# Antibody variants against a siderophore synthetase carrier domain

The target is the carrier domain of the hydroxamate-type ferrichrome siderophore peptide synthetase from Schizosaccharomyces pombe.

Target sequence: IHLNETEKILLEGFSKIICLPQDSVDISNNFFQLGMDSIRSIHLCSYLRNKGLNVSVSDILQHSSIEKLAHYLQYEK

Starting antibody Fv, numbered sequentially along each chain: VH: QVQLVQSGAEVKKPGASVKVSCKASGYTFTKYYTHWVRQAPGQGLEWMGYISAIFDRTKYNEKFRGKATMTSDTSASTAYMELSSLRSDDTAVYYCARSTPIAYYFDYWGQGTTVTVSS VL: DIVMTQSPSTLSASVGDRVTITCKASQDIFNDLAWYQQKPGKAPKLLISDADKLQSGVPSRFSGSGSGTEFTLTISSLQPDDFATYFCQQDFNVPLTFGQGTKLEIK

The predicted pose of the binder on its target:
Amino acid sequence: IHLNETEKILLEGFSKIICLPQDSVDISNNFFQLGMDSIRSIHLCSYLRNKGLNVSVSDILQHSSIEKLAHYLQYEK
Amino acid sequence: QVQLVQSGAEVKKPGASVKVSCKASGYTFTKYYTHWVRQAPGQGLEWMGYISAIFDRTKYNEKFRGKATMTSDTSASTAYMELSSLRSDDTAVYYCARSTPIAYYFDYWGQGTTVTVSS
Amino acid sequence: DIVMTQSPSTLSASVGDRVTITCKASQDIFNDLAWYQQKPGKAPKLLISDADKLQSGVPSRFSGSGSGTEFTLTISSLQPDDFATYFCQQDFNVPLTFGQGTKLEIK
């Protein structure tokens, strides 16, 4: 799978916050299935905003996979 | 009008393959995902996977990996699903249905394609 | 895989009755649940998304409720056009999964 730049940033951030190797993360899986919780979503949001993404905690909760969130941030927001 | 029109019914023998088409109209094909859902006679609905036409990216239900191959032709606004090495338990109605890329419920469905596999 | 279990499997009711169909998820799926109606020989028709969002063109006698693991579809006053099979579907995680269906029959 070839990841676009937004997906790469999301994968890096998610993997760091959840403490999973990047190659073990399926970008189509729901974040909460992979171990996300309310506190970690706040930290992920902070990480992503620091990388320049225009993202909110609400966006992360409503579009809860790397694939969905990337699409939302690139084409819908 | 949003519409998904599928190819006609097929009768096949075990070991053959079949390719079902799903032609989209009334919407921008590349802005939606096309999913395939099967329904065996008298049974429920089973999600098989989706294809994103713009990114040529697929996601399969692992149950159907190797059985189903999903492709699309963006210039024809048409999705395809090929089933290989057909067996009698592949007998079902196969539906295409669309979703947005961010919410995977199906607001429009094709009429279904009946595939019958018999000796 | 998230298992969706509907109850009852078959429901007999009369025109004018209030009917309730239940769908239970094997894990928390928040509000990521859709309801479909399917008549014999036809494709499913989306009734409700996100547990309680009624789709355009669907009669207001249909409503959905629930979150987490338990969800209900309610028809407030059953009409002849409503006998069909009803399916719930979760869109929380892949693979997407459906309940086994509830066949609504007229007495």
């Amino acid at each position: 799978i070839h990841l676009n730049e937004t997906e790469k940033i999301l994968l890096e951030g998610f993997s760091k916050i959840i403490c999973l190797p990047q190659d073990s993360v399926d970008i189509s899986n729901n974040f909460f299935q992979l171990g996300m919780d309310s506190i970690r979503s706040i930290h992920l949001c902070s990480y992503l905003r620091n990388k320049g993404l225009n993202v909110s905690v609400s966006d992360i909760l409503q579009h809860s996979s790397i694939e969905k969130l990337a699409h939302y941030l690139q084409y819908e927001k | 009008q949003v519409q998904l029109v599928q190819s006609g019914a097929e009768v096949k023998k075990p070991g053959a393959s079949v390719k079902v088409s799903c032609k989209a109209s009334g919407y921008t094909f590349t802005k939606y995902y096309t999913h395939w859902v099967r329904q065996a006679p008298g049974q429920g609905l089973e999600w098989m996977g989706y294809i994103s036409a713009i990114f040529d990216r697929t996601k399969y239900n692992e149950k159907f990996r190797g059985k189903a191959t999903m492709t699309s032709d963006t210039s024809a606004s048409t999705a395809y699903m090929e089933l290989s090495s057909l067996r009698s338990d592949d007998t079902a109605v196969y539906y295409c249905a669309r979703s947005t890329p961010i919410a995977y419920y199906f607001d429009y469905w094709g009429q279904g394609t009946t595939v019958t596999v018999s000796s | 895989d998230i298992v969706m279990t509907q109850s009852p499997s078959t429901l007999s009711a009369s025109v004018g009755d209030r009917v309730t169909i239940t769908c239970k998820a094997s894990q928390d799926i928040f509000n990521d649940l859709a309801w479909y109606q399917q008549k014999p020989g036809k494709a499913p028709k989306l009734l409700i998304s996100d547990a309680d969002k009624l789709q355009s063109g669907v009669p207001s006698r249909f409503s959905g409720s629930g979150s987490g693991t338990e969800f209900t579809l309610t028809i407030s006053s059953l009409q002849p056009d409503d006998f069909a099979t009803y399916f719930c579907q979760q869109d929380f995680n892949v693979p997407l999964t459906f309940g086994q269906g509830t066949k609504l029959e007229i007495k």

All the structures and effects on binding described here are computed predictions, not laboratory measurements.

Mutant 1. What is the predicted consequence of heavy Y104R for target engagement? Result: Probably much weaker engagement. In the parent sequence, the best design so far, heavy Y104 sits in CDR-H3 and rests against target K68. With arginine there, the antibody cannot be placed on the target with confidence. A tyrosine ring offers a flat surface for the hydrocarbon stem of a lysine, whereas arginine brings a positive charge that may repel it. The parent sequence keeps Y104.

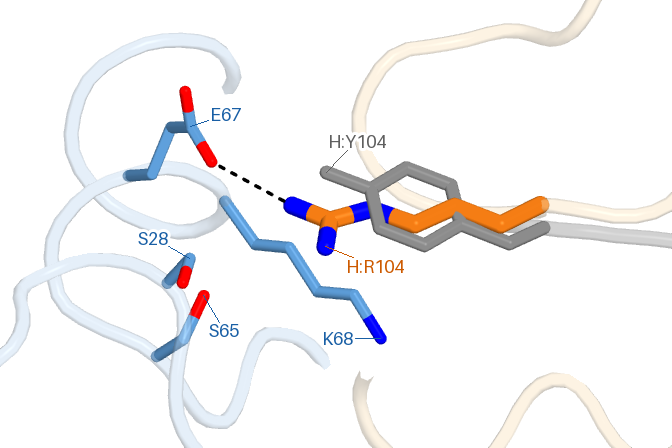
Heavy Y104R, with the old side chain in gray, the new one in orange, and target S28, S65, E67 and K68 in blue. Dashes in these pictures mark polar contacts in a single prediction; some don't hold up in repeat predictions, and the text doesn't count them.

Mutant 2. Does light F92T weaken or strengthen binding to the target? Result: It sharply weakens predicted binding. Light F92, in CDR-L3, lies against target N30 and hydrogen bonds to it through the backbone. The mutant yields no reliable complex. Threonine has the same backbone groups, so the likely problem is the missing ring, which may both supply packing and hold the loop in position. F92 stays.

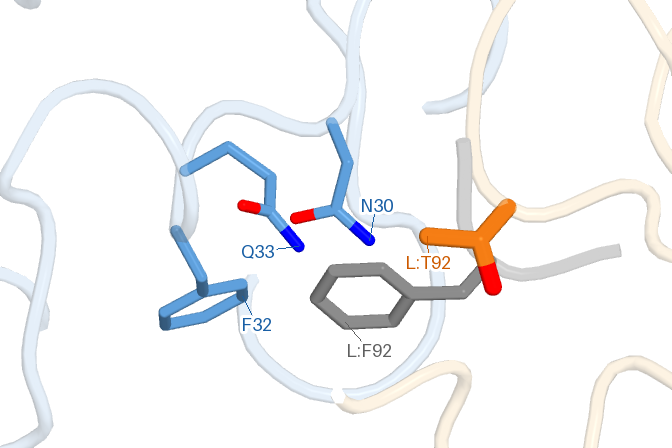
Light F92T beside target N30, F32 and Q33.

Mutant 3. Would heavy R57Q disrupt binding to the target? Result: Yes, binding is predicted to be severely disrupted. Heavy R57, in CDR-H2, forms a salt bridge with target E7 and a hydrogen bond to the backbone of target H2. Glutamine leaves the binding arrangement uncertain. It can donate hydrogen bonds, but it is shorter and neutral, so it probably falls short on both reach and charge. The replacement is dropped.

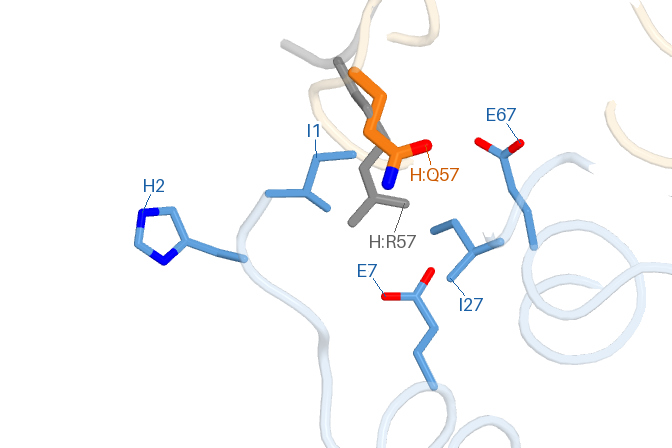
Heavy R57Q laid onto the parent's pose, with target I1, H2, E7, I27 and E67.

Mutant 4. What should heavy F55M do to target engagement? Result: Predicted engagement is about the same. Heavy F55, in CDR-H2, leans on target Y75, while methionine only grazes target N4, E7, H71 and Q74. Neighboring heavy I54 takes up the packing against Y75, which may make up for the lost ring. With no clear gain, the parent sequence is unchanged.

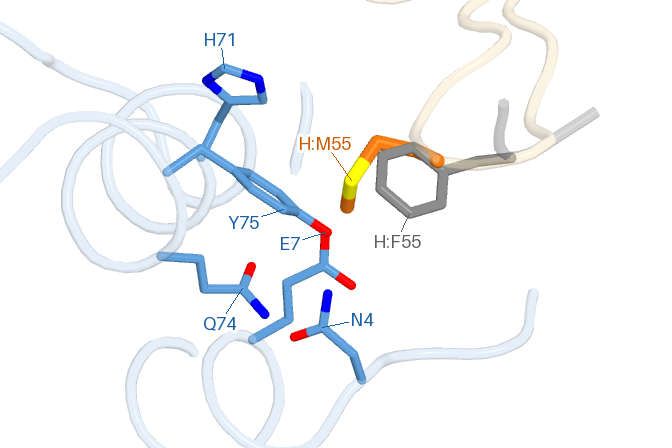
Heavy F55M among target N4, E7, H71, Q74 and Y75.

Mutant 5. Is binding weaker or stronger with light F92I? Result: Much weaker, according to the prediction. The parent's packing and backbone hydrogen bond at target N30 give way to a complex too uncertain to interpret. Isoleucine is hydrophobic like phenylalanine, so a greasy side chain alone seems insufficient. Like threonine, it branches right next to the backbone and has no flat ring. F92 is retained.

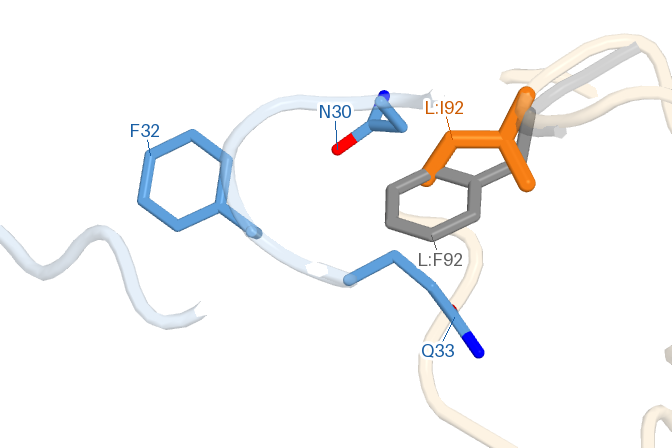
Light F92I superimposed on the parent's pose, with target N30, F32 and Q33.

Mutant 6. Would heavy R57K interfere with binding? Result: Yes, modelled binding suffers badly. Lysine preserves the positive charge, yet no dependable pose emerges. Arginine ends in a broad guanidinium group that donates hydrogen bonds in several directions, which plausibly lets it hold target E7 and the H2 backbone at once. Together with the glutamine result, this suggests that shape matters as well as charge. R57 stays.

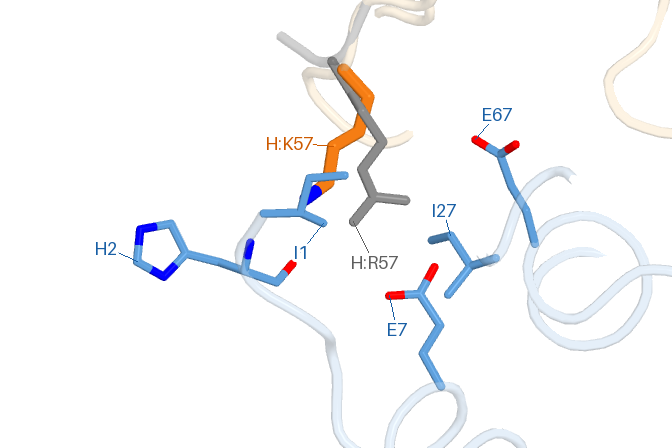
Heavy R57K overlaid on the parent's pose, near target I1, H2, E7, I27 and E67.

Mutant 7. How is heavy Y104P expected to affect target engagement? Result: Engagement is expected to fall steeply. The ring that lies against target K68 is gone, and the antibody's placement becomes doubtful. Proline adds no charge, so repulsion cannot explain every loss at this position. The missing ring is the common factor, and proline's constrained backbone may also distort CDR-H3. The replacement is set aside.

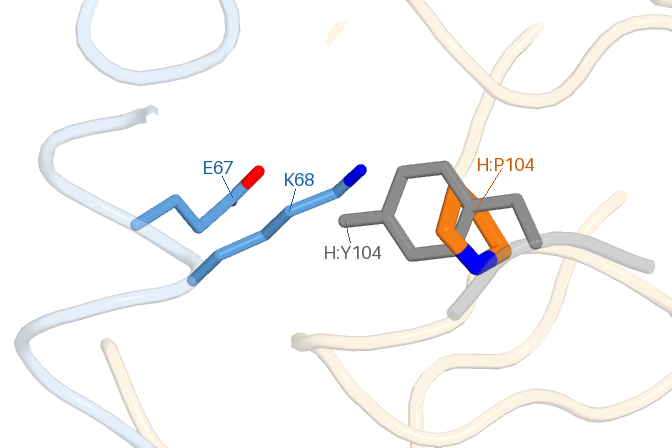
Heavy Y104P next to target E67 and K68.

Mutant 8. Does heavy K59S strengthen or weaken binding? Result: It greatly weakens computed binding. From CDR-H2, heavy K59 makes a salt bridge with target D26, and it both touches and hydrogen bonds to target S28. The serine mutant has no trustworthy bound structure. Serine is uncharged and presumably too short to span the same gap. The parent sequence keeps K59.

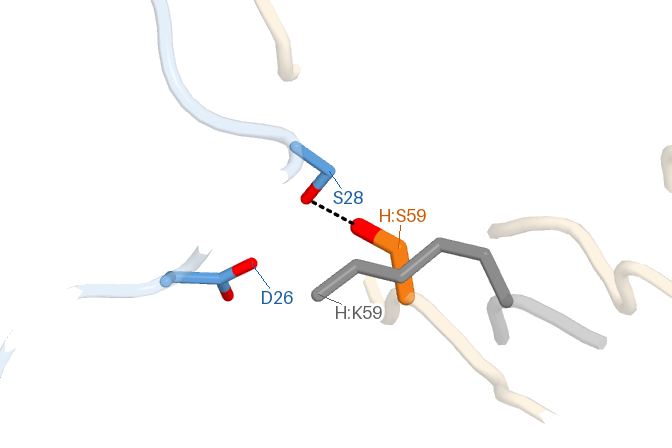
Heavy K59S with target D26 and S28.

Mutant 9. Would heavy I102V disrupt binding to the target? Result: Yes, the predicted disruption is large. Heavy I102, in CDR-H3, nestles against K68, H71 and Y72 on a target helix. Valine is only one carbon smaller, yet the prediction no longer settles on a convincing complex. There are no reliable new contacts to inspect, but a reasonable inference is that this position needs enough length to reach the helix. Valine is not carried forward.

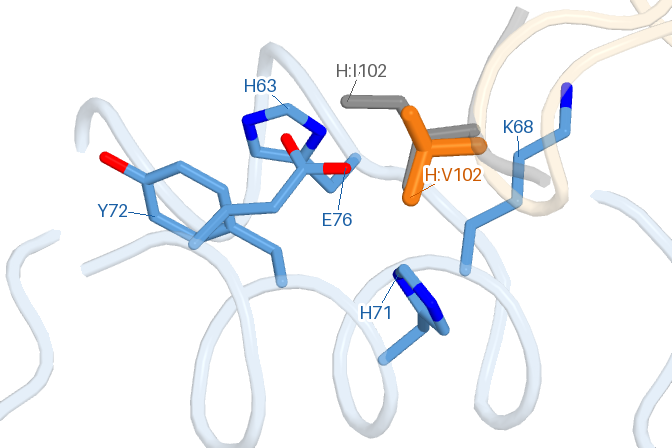
Heavy I102V with target H63, K68, H71, Y72 and E76.

Mutant 10. What does heavy S52N mean for target engagement? Result: Stronger engagement is predicted. Heavy S52, in CDR-H2, has no consistent contact with the target, and the longer asparagine just reaches target E67. More happens nearby: heavy Y50 gains a hydrogen bond to target S28, while heavy R57 adds packing against target I1 and a salt bridge with E67. The benefit may therefore be largely indirect, with asparagine helping to arrange its neighbors. Heavy S52N joins the parent sequence.

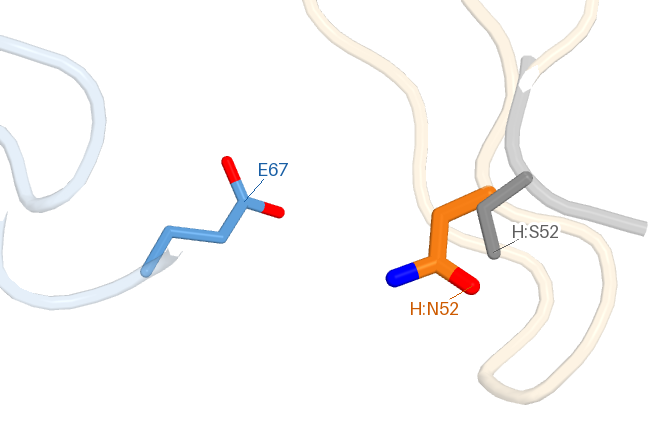
Heavy S52N beside target E67.

Mutant 11. Does light Q27H weaken or strengthen binding to the target? Result: It weakens predicted binding. Light Q27, in CDR-L1, hydrogen bonds to target Q33, whereas histidine makes only glancing contact with it. Histidine can form hydrogen bonds too, but its rigid ring probably cannot put a donor or acceptor where the flexible glutamine does. Q27 stays.

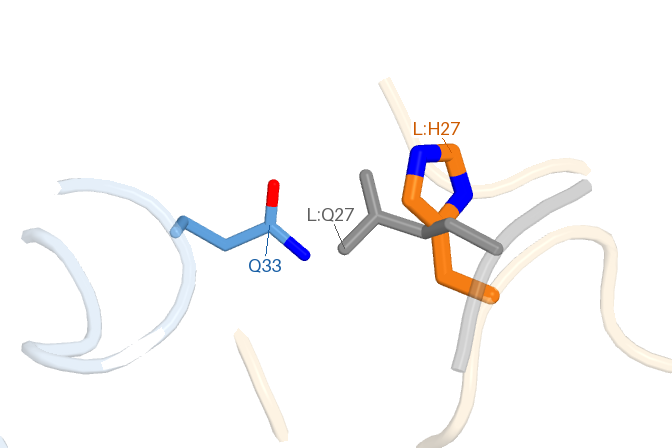
Light Q27H beside target Q33.

Mutant 12. Would heavy F55E disrupt binding? Result: No, it greatly enhances predicted binding. In the current parent sequence, heavy F55 only brushes target N4 and Y75. Glutamate forms a hydrogen bond to N4, while heavy I54 settles against Y75 and heavy Y50 against target E67. The new negative charge lies close to target E7, which would normally be unfavorable. Apparently, trading an underused ring for a polar contact and closer packing nearby outweighs that cost. Heavy F55E is carried forward alongside S52N.

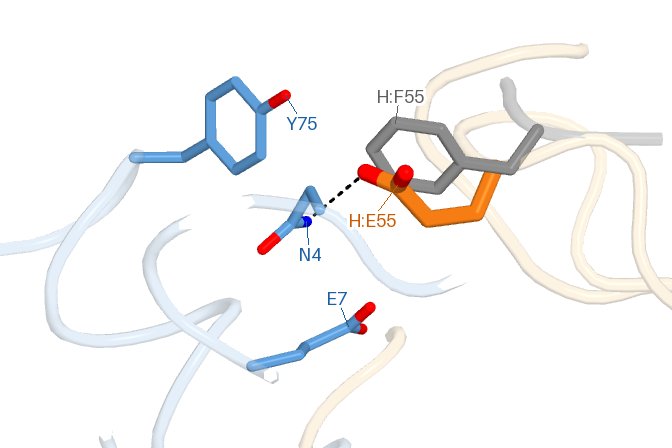
Heavy F55E with target N4, E7 and Y75.

Mutant 13. What is the predicted consequence of heavy Y104V for target engagement? Result: Probably far weaker engagement. Valine hardly reaches target K68, where tyrosine packs, and heavy I102 loses its own hold on K68. I102 picks up target H63 and Y72, and heavy Y33 gains a hydrogen bond to target E67, but these evidently do not compensate. Arginine, proline and valine all fare poorly here, which points to a need for the broad ring against K68. Y104 remains.

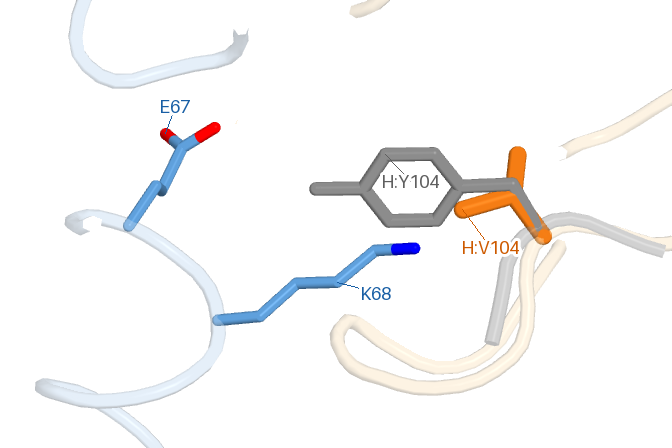
Heavy Y104V near target E67 and K68.

Mutant 14. Does light F92L loosen or tighten binding? Result: It loosens modelled binding by a wide margin. Leucine still lies against target N30, but the backbone hydrogen bond to that residue disappears. A side chain can thus influence a bond it takes no part in. As with threonine and isoleucine, the outcome fits the idea that the phenylalanine ring helps position CDR-L3. The parent sequence keeps F92.

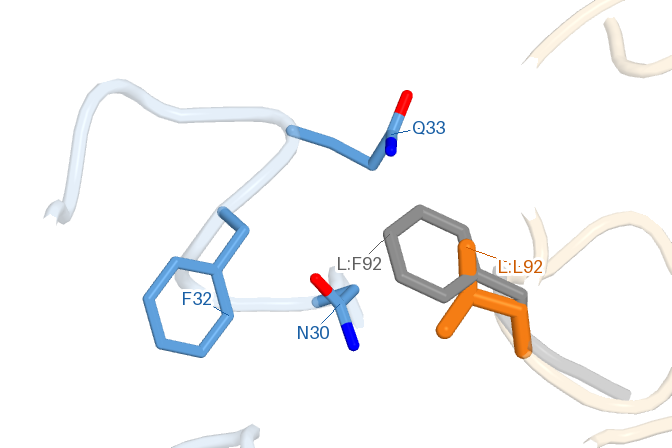
Light F92L with target N30, F32 and Q33.

Mutant 15. Would light N93Y disturb binding to the target? Result: Yes, computed binding is heavily disrupted. Light N93, in CDR-L3, hydrogen bonds to target N29 and the N30 backbone while fitting against N30 and Q33. Tyrosine keeps the packing but loses those bonds. Light Q27 also loses its hydrogen bond to Q33, and heavy I54 and I102 stop packing against target Y75 and K68, respectively. In return, the light D91 backbone hydrogen bonds to K68 and light F92 meets target F32. The bulky ring seems to shift an interface that the small amide fits closely. N93 stays.

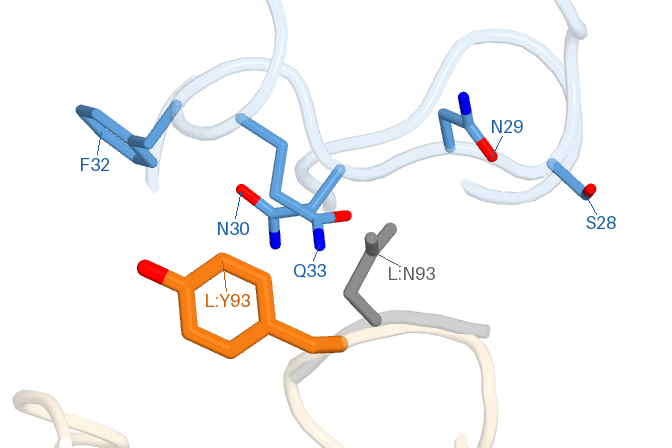
Light N93Y among target S28, N29, N30, F32 and Q33.

Mutant 16. How should heavy I102L affect target engagement? Result: Engagement is predicted to be stronger. In the parent sequence as it now stands, heavy I102 packs only against target K68. Leucine keeps that contact and extends to target H71, Y72 and E76, while heavy E55 gains a hydrogen bond to target Y75. Leucine is the same size as isoleucine but branches farther from the backbone, which may put its bulk closer to the helix. The poor showing of the shorter valine fits that reading. Heavy I102L is adopted.

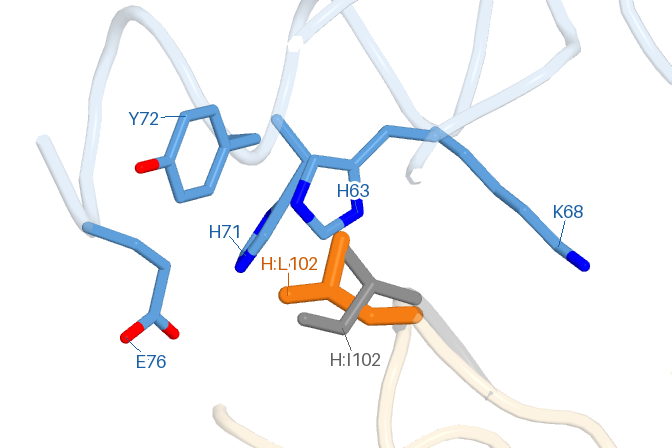
Heavy I102L with target H63, K68, H71, Y72 and E76.

The best design overall carries heavy S52N+F55E+I102L with an unchanged light chain. Its predicted binding is far better than that of the starting antibody, and its interface is modelled with confidence.

Final sequence: VH: QVQLVQSGAEVKKPGASVKVSCKASGYTFTKYYTHWVRQAPGQGLEWMGYINAIEDRTKYNEKFRGKATMTSDTSASTAYMELSSLRSDDTAVYYCARSTPLAYYFDYWGQGTTVTVSS VL: DIVMTQSPSTLSASVGDRVTITCKASQDIFNDLAWYQQKPGKAPKLLISDADKLQSGVPSRFSGSGSGTEFTLTISSLQPDDFATYFCQQDFNVPLTFGQGTKLEIK

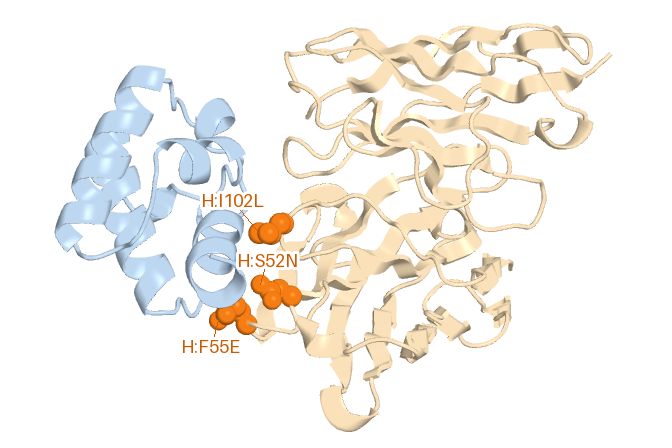
The whole final complex, with the target in pale blue, the antibody in pale orange and the side chains that differ from the start as orange spheres.

So what does this target want from a binder? In heavy CDR-H2, the predictions favor a polar network. Arginine at heavy 57 pairs with target E7 and E67 and holds the H2 backbone, while lysine at heavy 59 pairs with target D26. In the final complex, heavy Y50 and N52 both hydrogen bond to E67. Heavy 55 does better with a glutamate that bonds to target N4 and Y75 than with phenylalanine or methionine, leaving heavy I54 to pack against Y75.

Along the target helix from K68 to E76, the predictions favor well-shaped packing from CDR-H3: leucine at heavy 102 and tyrosine at heavy 104, with heavy P101 resting on target H71. Across target S28 to Q33, they favor phenylalanine at light 92 and hydrogen-bonding amides at light N93 and Q27, with light V94 against target S28.

The predictions argue against shortening heavy 59 or 102, removing the aromatic rings at heavy 104 or light 92, and putting rings in place of the amides at light 27 or 93. Even conservative replacements deserve caution: lysine at heavy 57 and valine at heavy 102 preserve the general chemistry, yet both sharply reduce predicted binding.